Nanobody substitutions against a Sphingopyxis cytidine deaminase

The target is cytidine deaminase from Sphingopyxis, an enzyme that converts cytidine to uridine. The site lies along its N-terminal helix and takes in a nearby strand, part of another helix and several loops.

Target sequence: MTDARDALIAAARDAASRAYAPYSGYHVGAALLLDNGDVVTGANVENASYGLTLCAETAAIAKIANEGWIDRLAEVAIVGGRPDGDALIGSEPVHPCGRCRQILNEAAERSRADIWVHCASGDGTSIATYRLSELLPAAFGPKDLGLITD

Starting nanobody sequence: QVQLQESGGGLVQAGSSLRLACAATGSFDNIIEMGWYRQAPGKQRGMVAIIDSMGFRDYADSVKGRFTISRDNAKNTVYLQMNSLKPEDTATYYCHAVELRRGGIINPLGSYWGQGTQVTVSS

Folding the sequences together gives this model.
């Protein structure tokens, strides 16, 4: 697990280099691992109206949803920090916000999986790994509205 | 495909230094991680040091403080400076690279290995 997790975290850290974050300077990347081994990445997209900012996880989930792959999610890695030259700095793991936990839950329920969520610091010194149900207990989702049966 | 070319191995006395280099060449998009692994006879291959595209570095406990990994991103080349070598460091050292293809919705990960270079440290 550690080698595959490490590669997914590296993909998320690399994705952070493509963030559009001119207002905060804080870059976040996300990497989704699909059940067939494919990876889909995203990075945050800020807006002058701060409430319209898209999280990295949302950007990545939008890609798989539009491709019809929302039911294939297995794992997620999230990395964030401030750029300093060719590196990201920051020693605390970046966790998904509540909105992004809900967005991940939509895909996790459709995928019939309590997915792994790997949260890593920008400088790589800290990694925290969770089941999504630990981050969003008693979640409201597709099961509650009858979309997922049997 | 990524091709990895290792150099810098050899036979040295304990306490000496060596510098390994590994260049990624061939047809590839983005090399997001490179590193060194080693395998002694009768042992499993183990991580020695890795460095990713955003400066994250990690080392095996047995080499911390003695080995330093660095990367020239423009040349897609990784270096391993090995100081204060011990007989226990004797192994075949393999370069490893992870490619992430960024040109589409899917970003496939590729894992590539070099052929290995022998490092022998005599007592």
């Amino acid at each position: 697990m550690t080698d595959a997790r490490d590669a997914l975290i590296a993909a998320a850290r690399d994705a952070a280099s493509r963030a559009y974050a001119p207002y905060s300077g804080y870059h976040v990347g996300a990497a989704l691992l699909l059940d067939n081994g494919d990876v889909v990445t995203g990075a945050n997209v800020e807006n002058a109206s701060y409430g319209l900012t898209l999280c990295a996880e949302t950007a990545a989930i939008a890609k798989i949803a539009n491709e019809g792959w929302i039911d294939r999610l297995a794992e997620v890695a999230i990395v964030g920090g401030r750029p300093d030259g060719d590196a990201l700095i920051g020693s605390e793991p970046v966790h998904p916000c509540g909105r992004c936990r809900q967005i991940l839950n939509e895909a996790a329920e459709r995928s019939r999986a309590d997915i792994w969520v790997h949260c890593a610091s920008g400088d790589g010194t800290s990694i925290a790994t969770y089941r999504l149900s630990e981050l969003l207990p008693a979640a409201f989702g597709p099961k509650d509205l009858g979309l997922i049966t049997d | 495909q990524v091709q990895l070319q290792e150099s810098g191995g050899g036979l040295v006395q304990a306490g000496s230094s060596l510098r390994l280099a590994c260049a990624a060449t061939g047809s590839f998009d983005n090399i997001i991680e490179m590193g060194w692994y080693r395998q002694a006879p009768g042992k499993q291959r183990g991580m020695v040091a890795i460095i990713d595209s955003m400066g994250f570095r990690d080392y095996a406990d047995s080499v911390k403080g003695r080995f330093t990994i660095s990367r020239d991103n423009a040349k897609n080349t990784v270096y391993l400076q090995m100081n204060s070598l011990k007989p226990e460091d004797t192994a075949t050292y393999y370069c490893h690279a992870v490619e992430l293809r960024r040109g589409g919705i899917i970003n496939p990960l590729g894992s590539y290995w070099g052929q290995g270079t022998q490092v022998t440290v005599s007592s």

Numbering is sequential along each chain, not by an antibody scheme. None of these binders has been made or assayed, so all structures and outcomes are computed. Every substitution is in the nanobody, and each trial is built on and compared with the reference, the best design so far.

1. F56A, in CDR2, is predicted to bind more tightly and becomes the reference. Phe56 lies against target Arg13 and Gly124, whereas alanine reaches only Arg13. Elsewhere, binder Glu33 meets target Ala10, and binder Tyr37 hydrogen-bonds to target Asp3. Removing the ring may let the nanobody settle better against the helix.

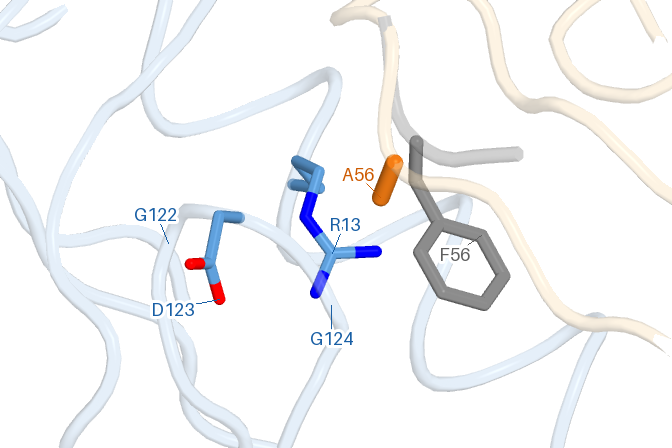
F56A near target Arg13 and Gly124, with the old side chain gray, the new one orange and target residues blue. Each close-up shows one of several predicted models, with close polar atoms joined by dashes; the text goes by what most predictions agree on, which may be fewer bonds.

2. D52I, also in CDR2, underperforms badly in silico and is dropped. Asp52 forms a salt bridge with target Arg13, and with isoleucine the nanobody cannot be placed reliably at all. A hydrocarbon side chain cannot pair with arginine's charge, which suggests that this bridge anchors the complex.

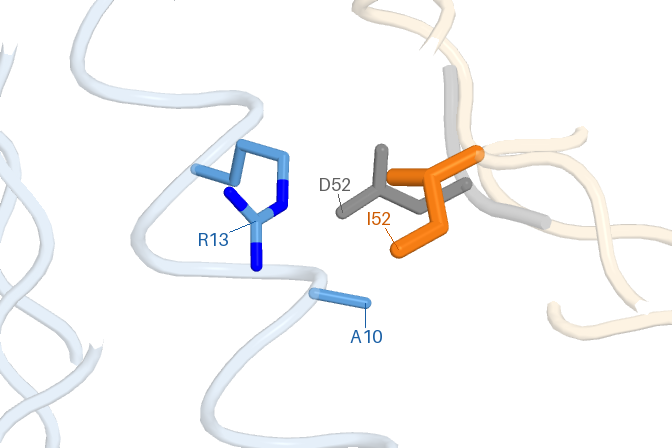
D52I beside target Ala10 and Arg13.

3. E33Q in CDR1 and P108R in CDR3 together outperform the reference in silico, and both are kept. Gln33 retains the contact with target Ala10 and adds a hydrogen bond to the backbone of target Asp6. Pro108 has no lasting partner, but arginine forms a salt bridge with target Asp38, hydrogen-bonds to the Asn36 backbone and lies against Gly37. Both changes plausibly suit an acidic surface, though their shares cannot be separated.

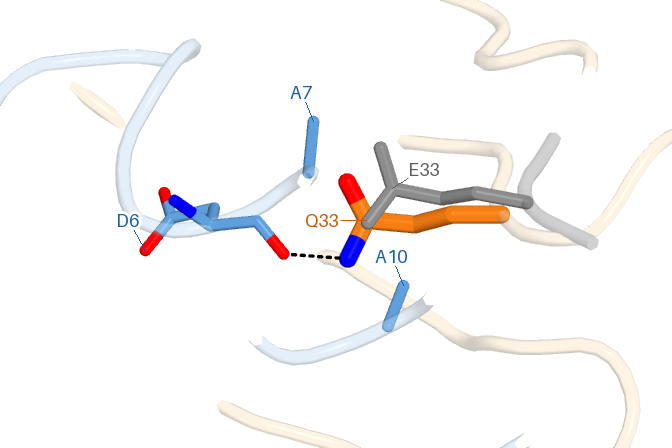
E33Q with target Asp6, Ala7 and Ala10.

4. H96L and R102K, both in CDR3, leave predicted binding about unchanged, so the reference stays. His96 only grazes target Asp3, and leucine makes no regular contact. Lys102, like arginine, pairs with target Asp14 while sitting near the like charge of target Arg18. Either basic side chain seems to serve.

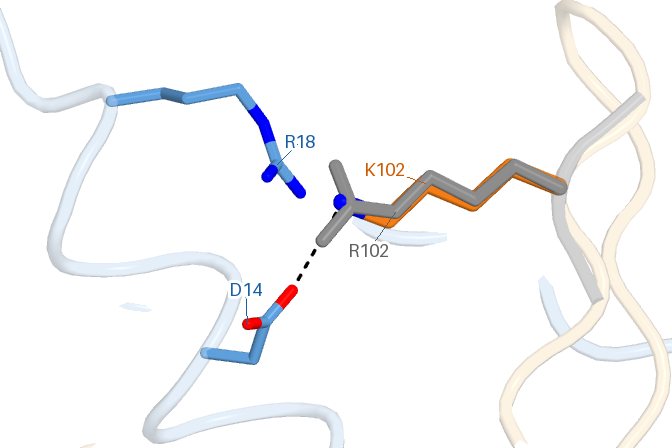
R102K near target Asp14 and Arg18.

5. With I32P in CDR1, the design is predicted to bind much more weakly and is discarded. Ile32 covers target Ala10, Ala11 and Asp14, while proline reaches only Ala10. Small alanines leave room on a helix for a branched hydrophobic partner. Proline probably fills that room poorly and may also distort the loop.

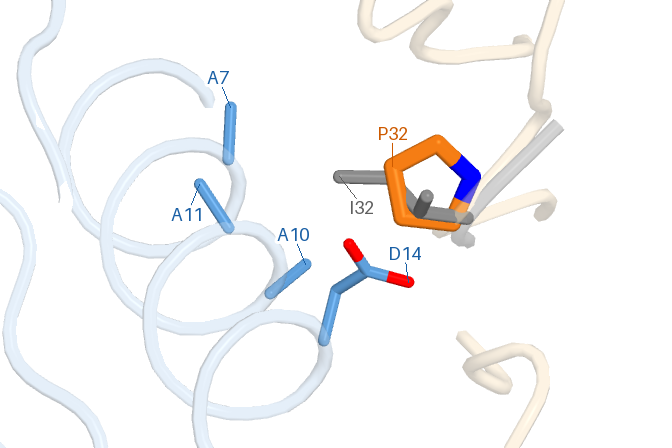
I32P against target Ala10, Ala11 and Asp14.

6. Q33H underperforms in silico, and glutamine stays. Histidine still touches target Ala10 but loses the hydrogen bond to the backbone of target Asp6. The rigid ring may be less able than a flexible amide to fit this spot.

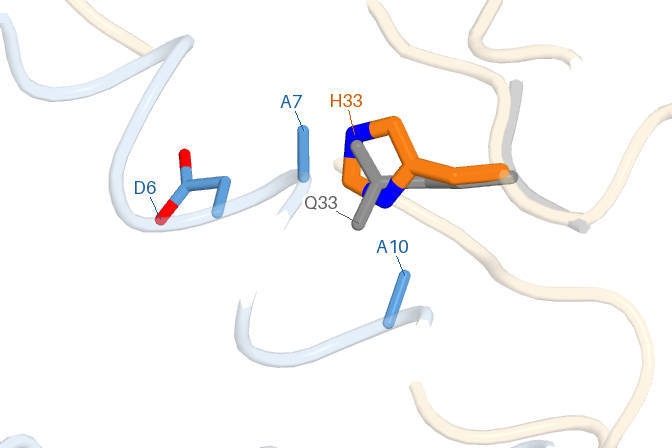
Q33H beside target Asp6, Ala7 and Ala10.

7. The pair A56H and R102D is predicted to bind far more weakly, and neither is kept. His56 retains alanine's contacts with target Arg13 and Asp123, adding Gly124 and a hydrogen bond to the Asp123 backbone. Asp102 disengages, losing arginine's salt bridge with target Asp14. Repulsion between the aspartates could be responsible, as could renewed bulk at position 56.

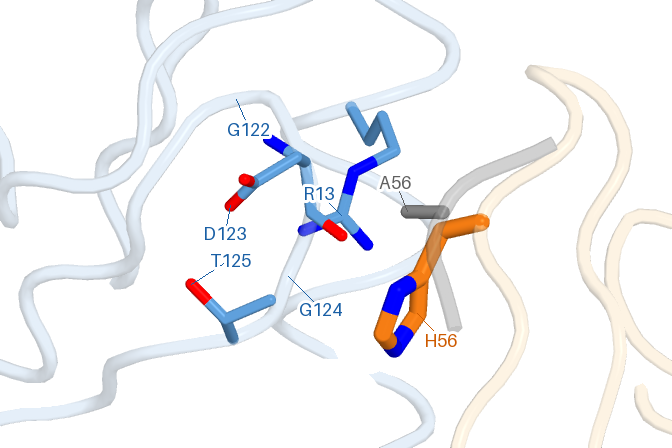
A56H near target Arg13, Asp123 and Gly124.

8. I106L, in CDR3, performs about the same in silico and is not adopted here. Both isomers rest against target Asp38 and Trp69, so the branching appears to matter little. Binder Ser53 gains a hydrogen bond to target Asp14, while binder Gln33 loses its own to target Asp6.

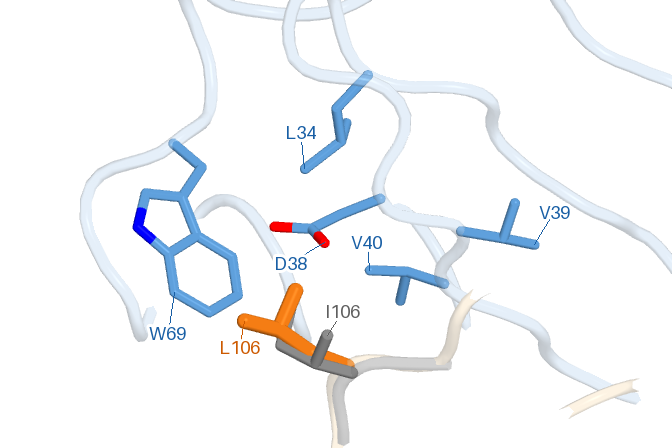
I106L beside target Asp38 and Trp69.

9. Combining I106L with L109F gives a design predicted to bind more tightly, which becomes the reference. Leu106 again meets target Asp38 and Trp69. Leu109 touches target Ala7, Leu8 and Val39, and phenylalanine extends this to Ala11. Since I106L alone is neutral, the gain probably comes from the ring filling this hydrophobic patch between helix and strand.

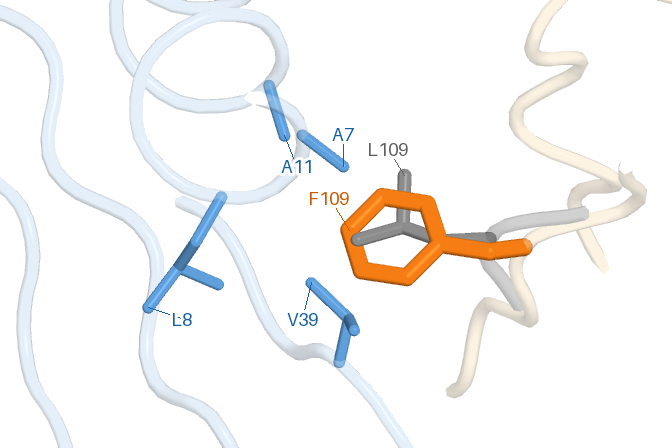
L109F among target Ala7, Leu8, Ala11 and Val39.

10. D52G with M54F, both in CDR2, falls far behind in silico and is set aside. Glycine gives up the salt bridge with target Arg13. Met54 runs along target Arg13, Ser17, Asp86, Ala87 and Leu88, with a backbone hydrogen bond to Leu88. Phenylalanine adds target Ala16 but loses Arg13, Asp86 and that bond. The missing charge echoes trial 2, although the stiffer side chain at 54 may also cost something.

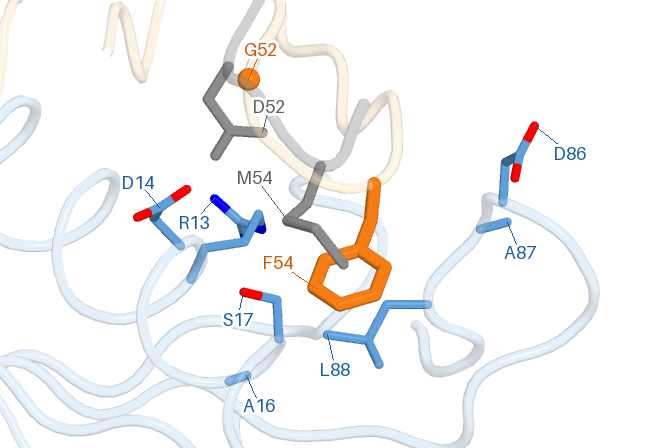
M54F and D52G around target Arg13, Ser17, Ala87 and Leu88.

11. Much weaker binding is predicted for L100V with R108D in CDR3, so the reference stands. Leu100 only brushes target Ala11, and the shorter valine has no regular partner. Asp108 loses all of arginine's contacts with target Asn36, Gly37 and Asp38. Presenting an acid to Asp38 is the likelier cause, but the pair does not isolate it.

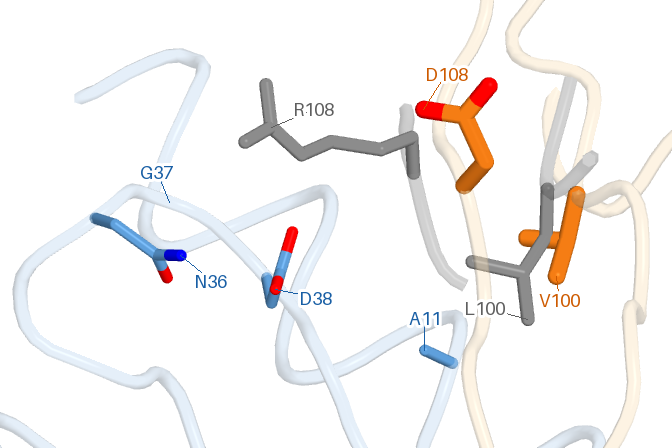
R108D and L100V with target Ala11, Asn36, Gly37 and Asp38.

12. A56V and L106P together underperform in silico and are not carried forward. Valine adds target Asp123 and Gly124 to alanine's contact with Arg13, and proline keeps leucine's partners, target Asp38 and Trp69. Nearby, binder Asn107 loses a hydrogen bond to the backbone of target Val39, and binder Met54 leaves target Ser17. Proline may strain CDR3, or valine may displace CDR2.

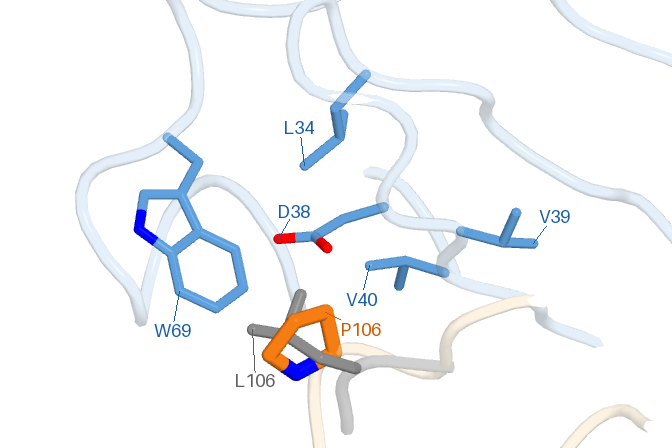
L106P beside target Asp38, Val39 and Trp69.

13. G55L in CDR2 with E99D in CDR3 is predicted to bind more tightly, and both enter the reference. Gly55 has no lasting contact, whereas leucine reaches target Asp86 and Ala87. Neither acid at position 99 engages the target. The added leucine surface is the more visible explanation, though an indirect effect of E99D remains possible. The gain comes even as binder Arg102 loses its salt bridge with target Asp14.

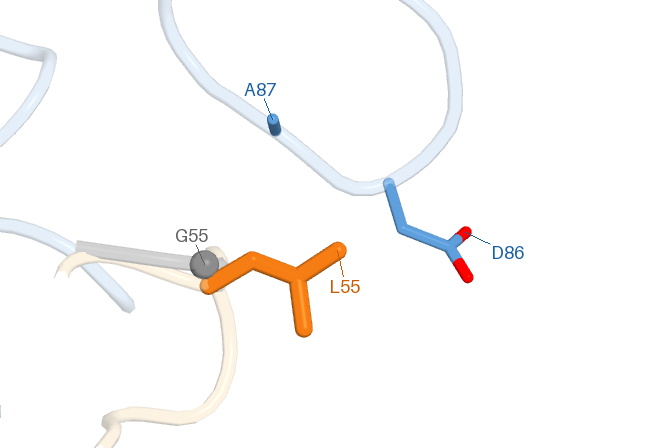
G55L next to target Asp86 and Ala87.

14. N30R in CDR1 and R57P in CDR2 jointly underperform in silico, and both are dropped. Arg30 replaces asparagine's hydrogen bond to target Asp14 with a salt bridge, but brings its charge close to target Arg18. Position 57 only skims target Asp123 and Gly124 with either residue. Repulsion may offset the new bridge, or proline may constrain CDR2 unfavorably.

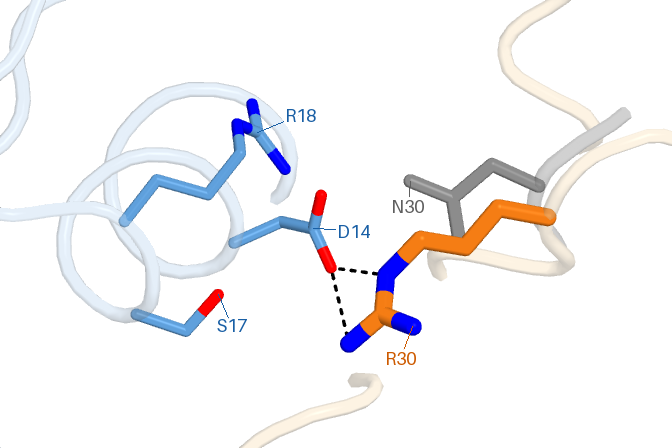
N30R near target Asp14, Ser17 and Arg18.

15. Q33E with M54L is predicted to bind more weakly, leaving the reference in place. Position 33 makes only faint contact with target Asp6 and Ala10 in both designs. Leu54 keeps target Arg13 and Leu88 but loses methionine's reach to Ser17, Asp86 and Ala87. A long, unbranched chain seems to fit there better, although restoring a negative charge near Asp6 could also contribute.

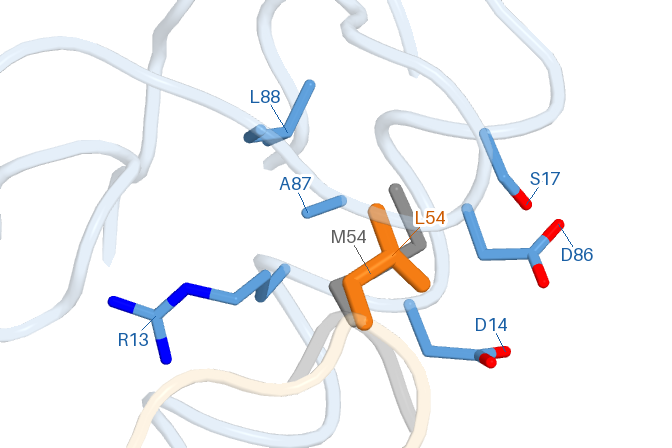
M54L among target Arg13, Ser17, Asp86, Ala87 and Leu88.

16. D52W plus F109L underperforms by a wide margin in silico and is discarded. In the reference, Asp52 touches target Ala10 and pairs with Arg13, while Phe109 covers the patch around target Val39. The variant yields no dependable binding geometry. Earlier references dock well with Leu109, so the bulky, uncharged tryptophan is the stronger suspect.

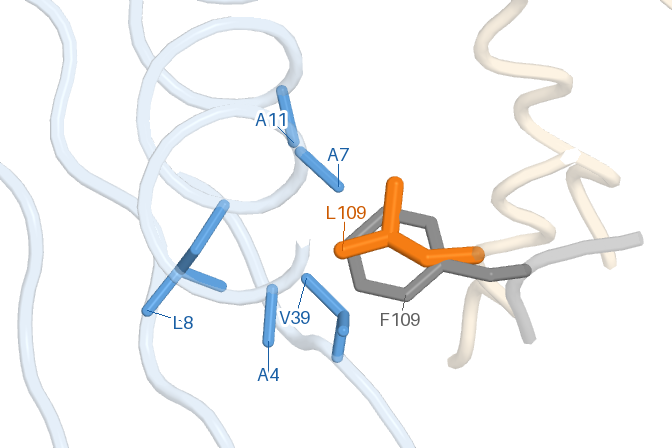
F109L with target Ala7, Leu8, Ala11 and Val39.

17. Reverting with L106I and F109L gives a design predicted to bind more weakly, and the reference is retained. Ile106 adds target Asp38 to leucine's contact with Trp69. Leu109 keeps target Ala7 and Val39 but loses Leu8 and Ala11. Given the neutral exchange in trial 8, this again points to the value of the phenylalanine ring.

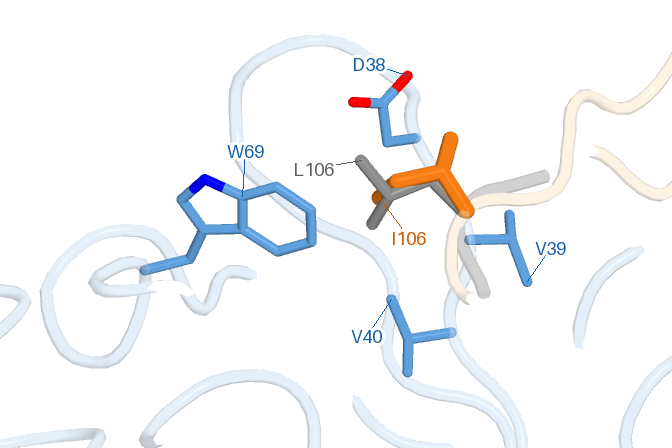
L106I beside target Asp38 and Trp69.

18. L106W with N107I, both in CDR3, underperforms in silico and is not kept. Trp106 touches target Asp38 as well as Trp69. Ile107 preserves the backbone pairing with target Val39, but cannot make asparagine's side-chain hydrogen bond to that residue's backbone. Binder Leu100 also loses contact with Val39. The missing polar group is a plausible cause, as is tryptophan's bulk.

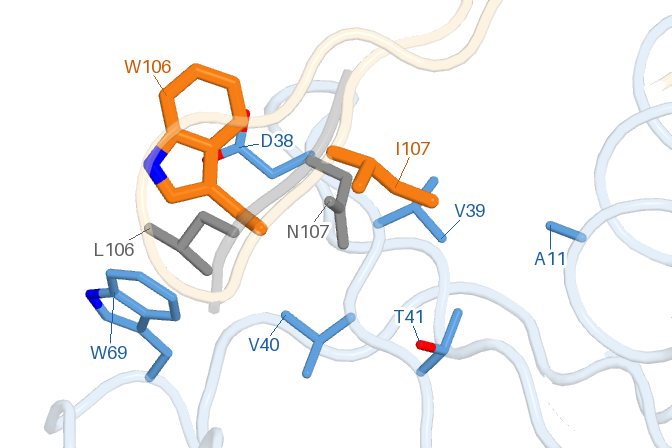
N107I and L106W around target Asp38, Val39 and Trp69.

The best design overall comes from trial 13 and carries E33Q, G55L, F56A, E99D, I106L, P108R and L109F. It is predicted to bind far more tightly than the starting nanobody, with a confidently modelled interface.

Final nanobody sequence: QVQLQESGGGLVQAGSSLRLACAATGSFDNIIQMGWYRQAPGKQRGMVAIIDSMLARDYADSVKGRFTISRDNAKNTVYLQMNSLKPEDTATYYCHAVDLRRGGILNRFGSYWGQGTQVTVSS

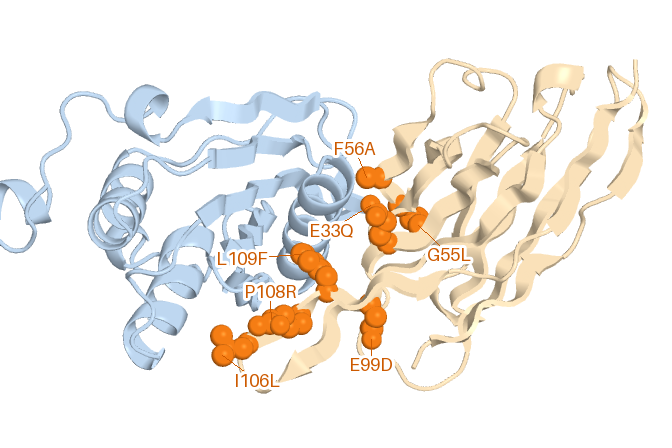
The whole final complex, with the target pale blue, the binder pale orange and side chains that differ from the start as orange spheres.

Along the target's N-terminal helix, the predictions favor binder Asp52 opposite Arg13, the branched Ile32 over Ala10 and Ala11, and the small polar Asn30 and Ser53 toward Asp14. Neutral glutamine is preferred at binder position 33. Around target residues 86 to 88, the favored partners are a flexible methionine at 54 and leucine at 55, with a small alanine next to them at 56.

At the target's strand, the predictions favor binder Arg108 against Asp38, Asn107 hydrogen-bonding to the Val39 backbone, and Phe109 filling the patch of Ala7, Leu8, Ala11 and Val39. Leucine and isoleucine serve equally at binder position 106, beside target Trp69.

The clearest changes to avoid are replacing binder Asp52 with an uncharged residue and putting proline at 32. Paired substitutions also argue, less firmly, against acids at 102 or 108, larger side chains at 56, proline at 57 or 106, and arginine at 30, close to target Arg18.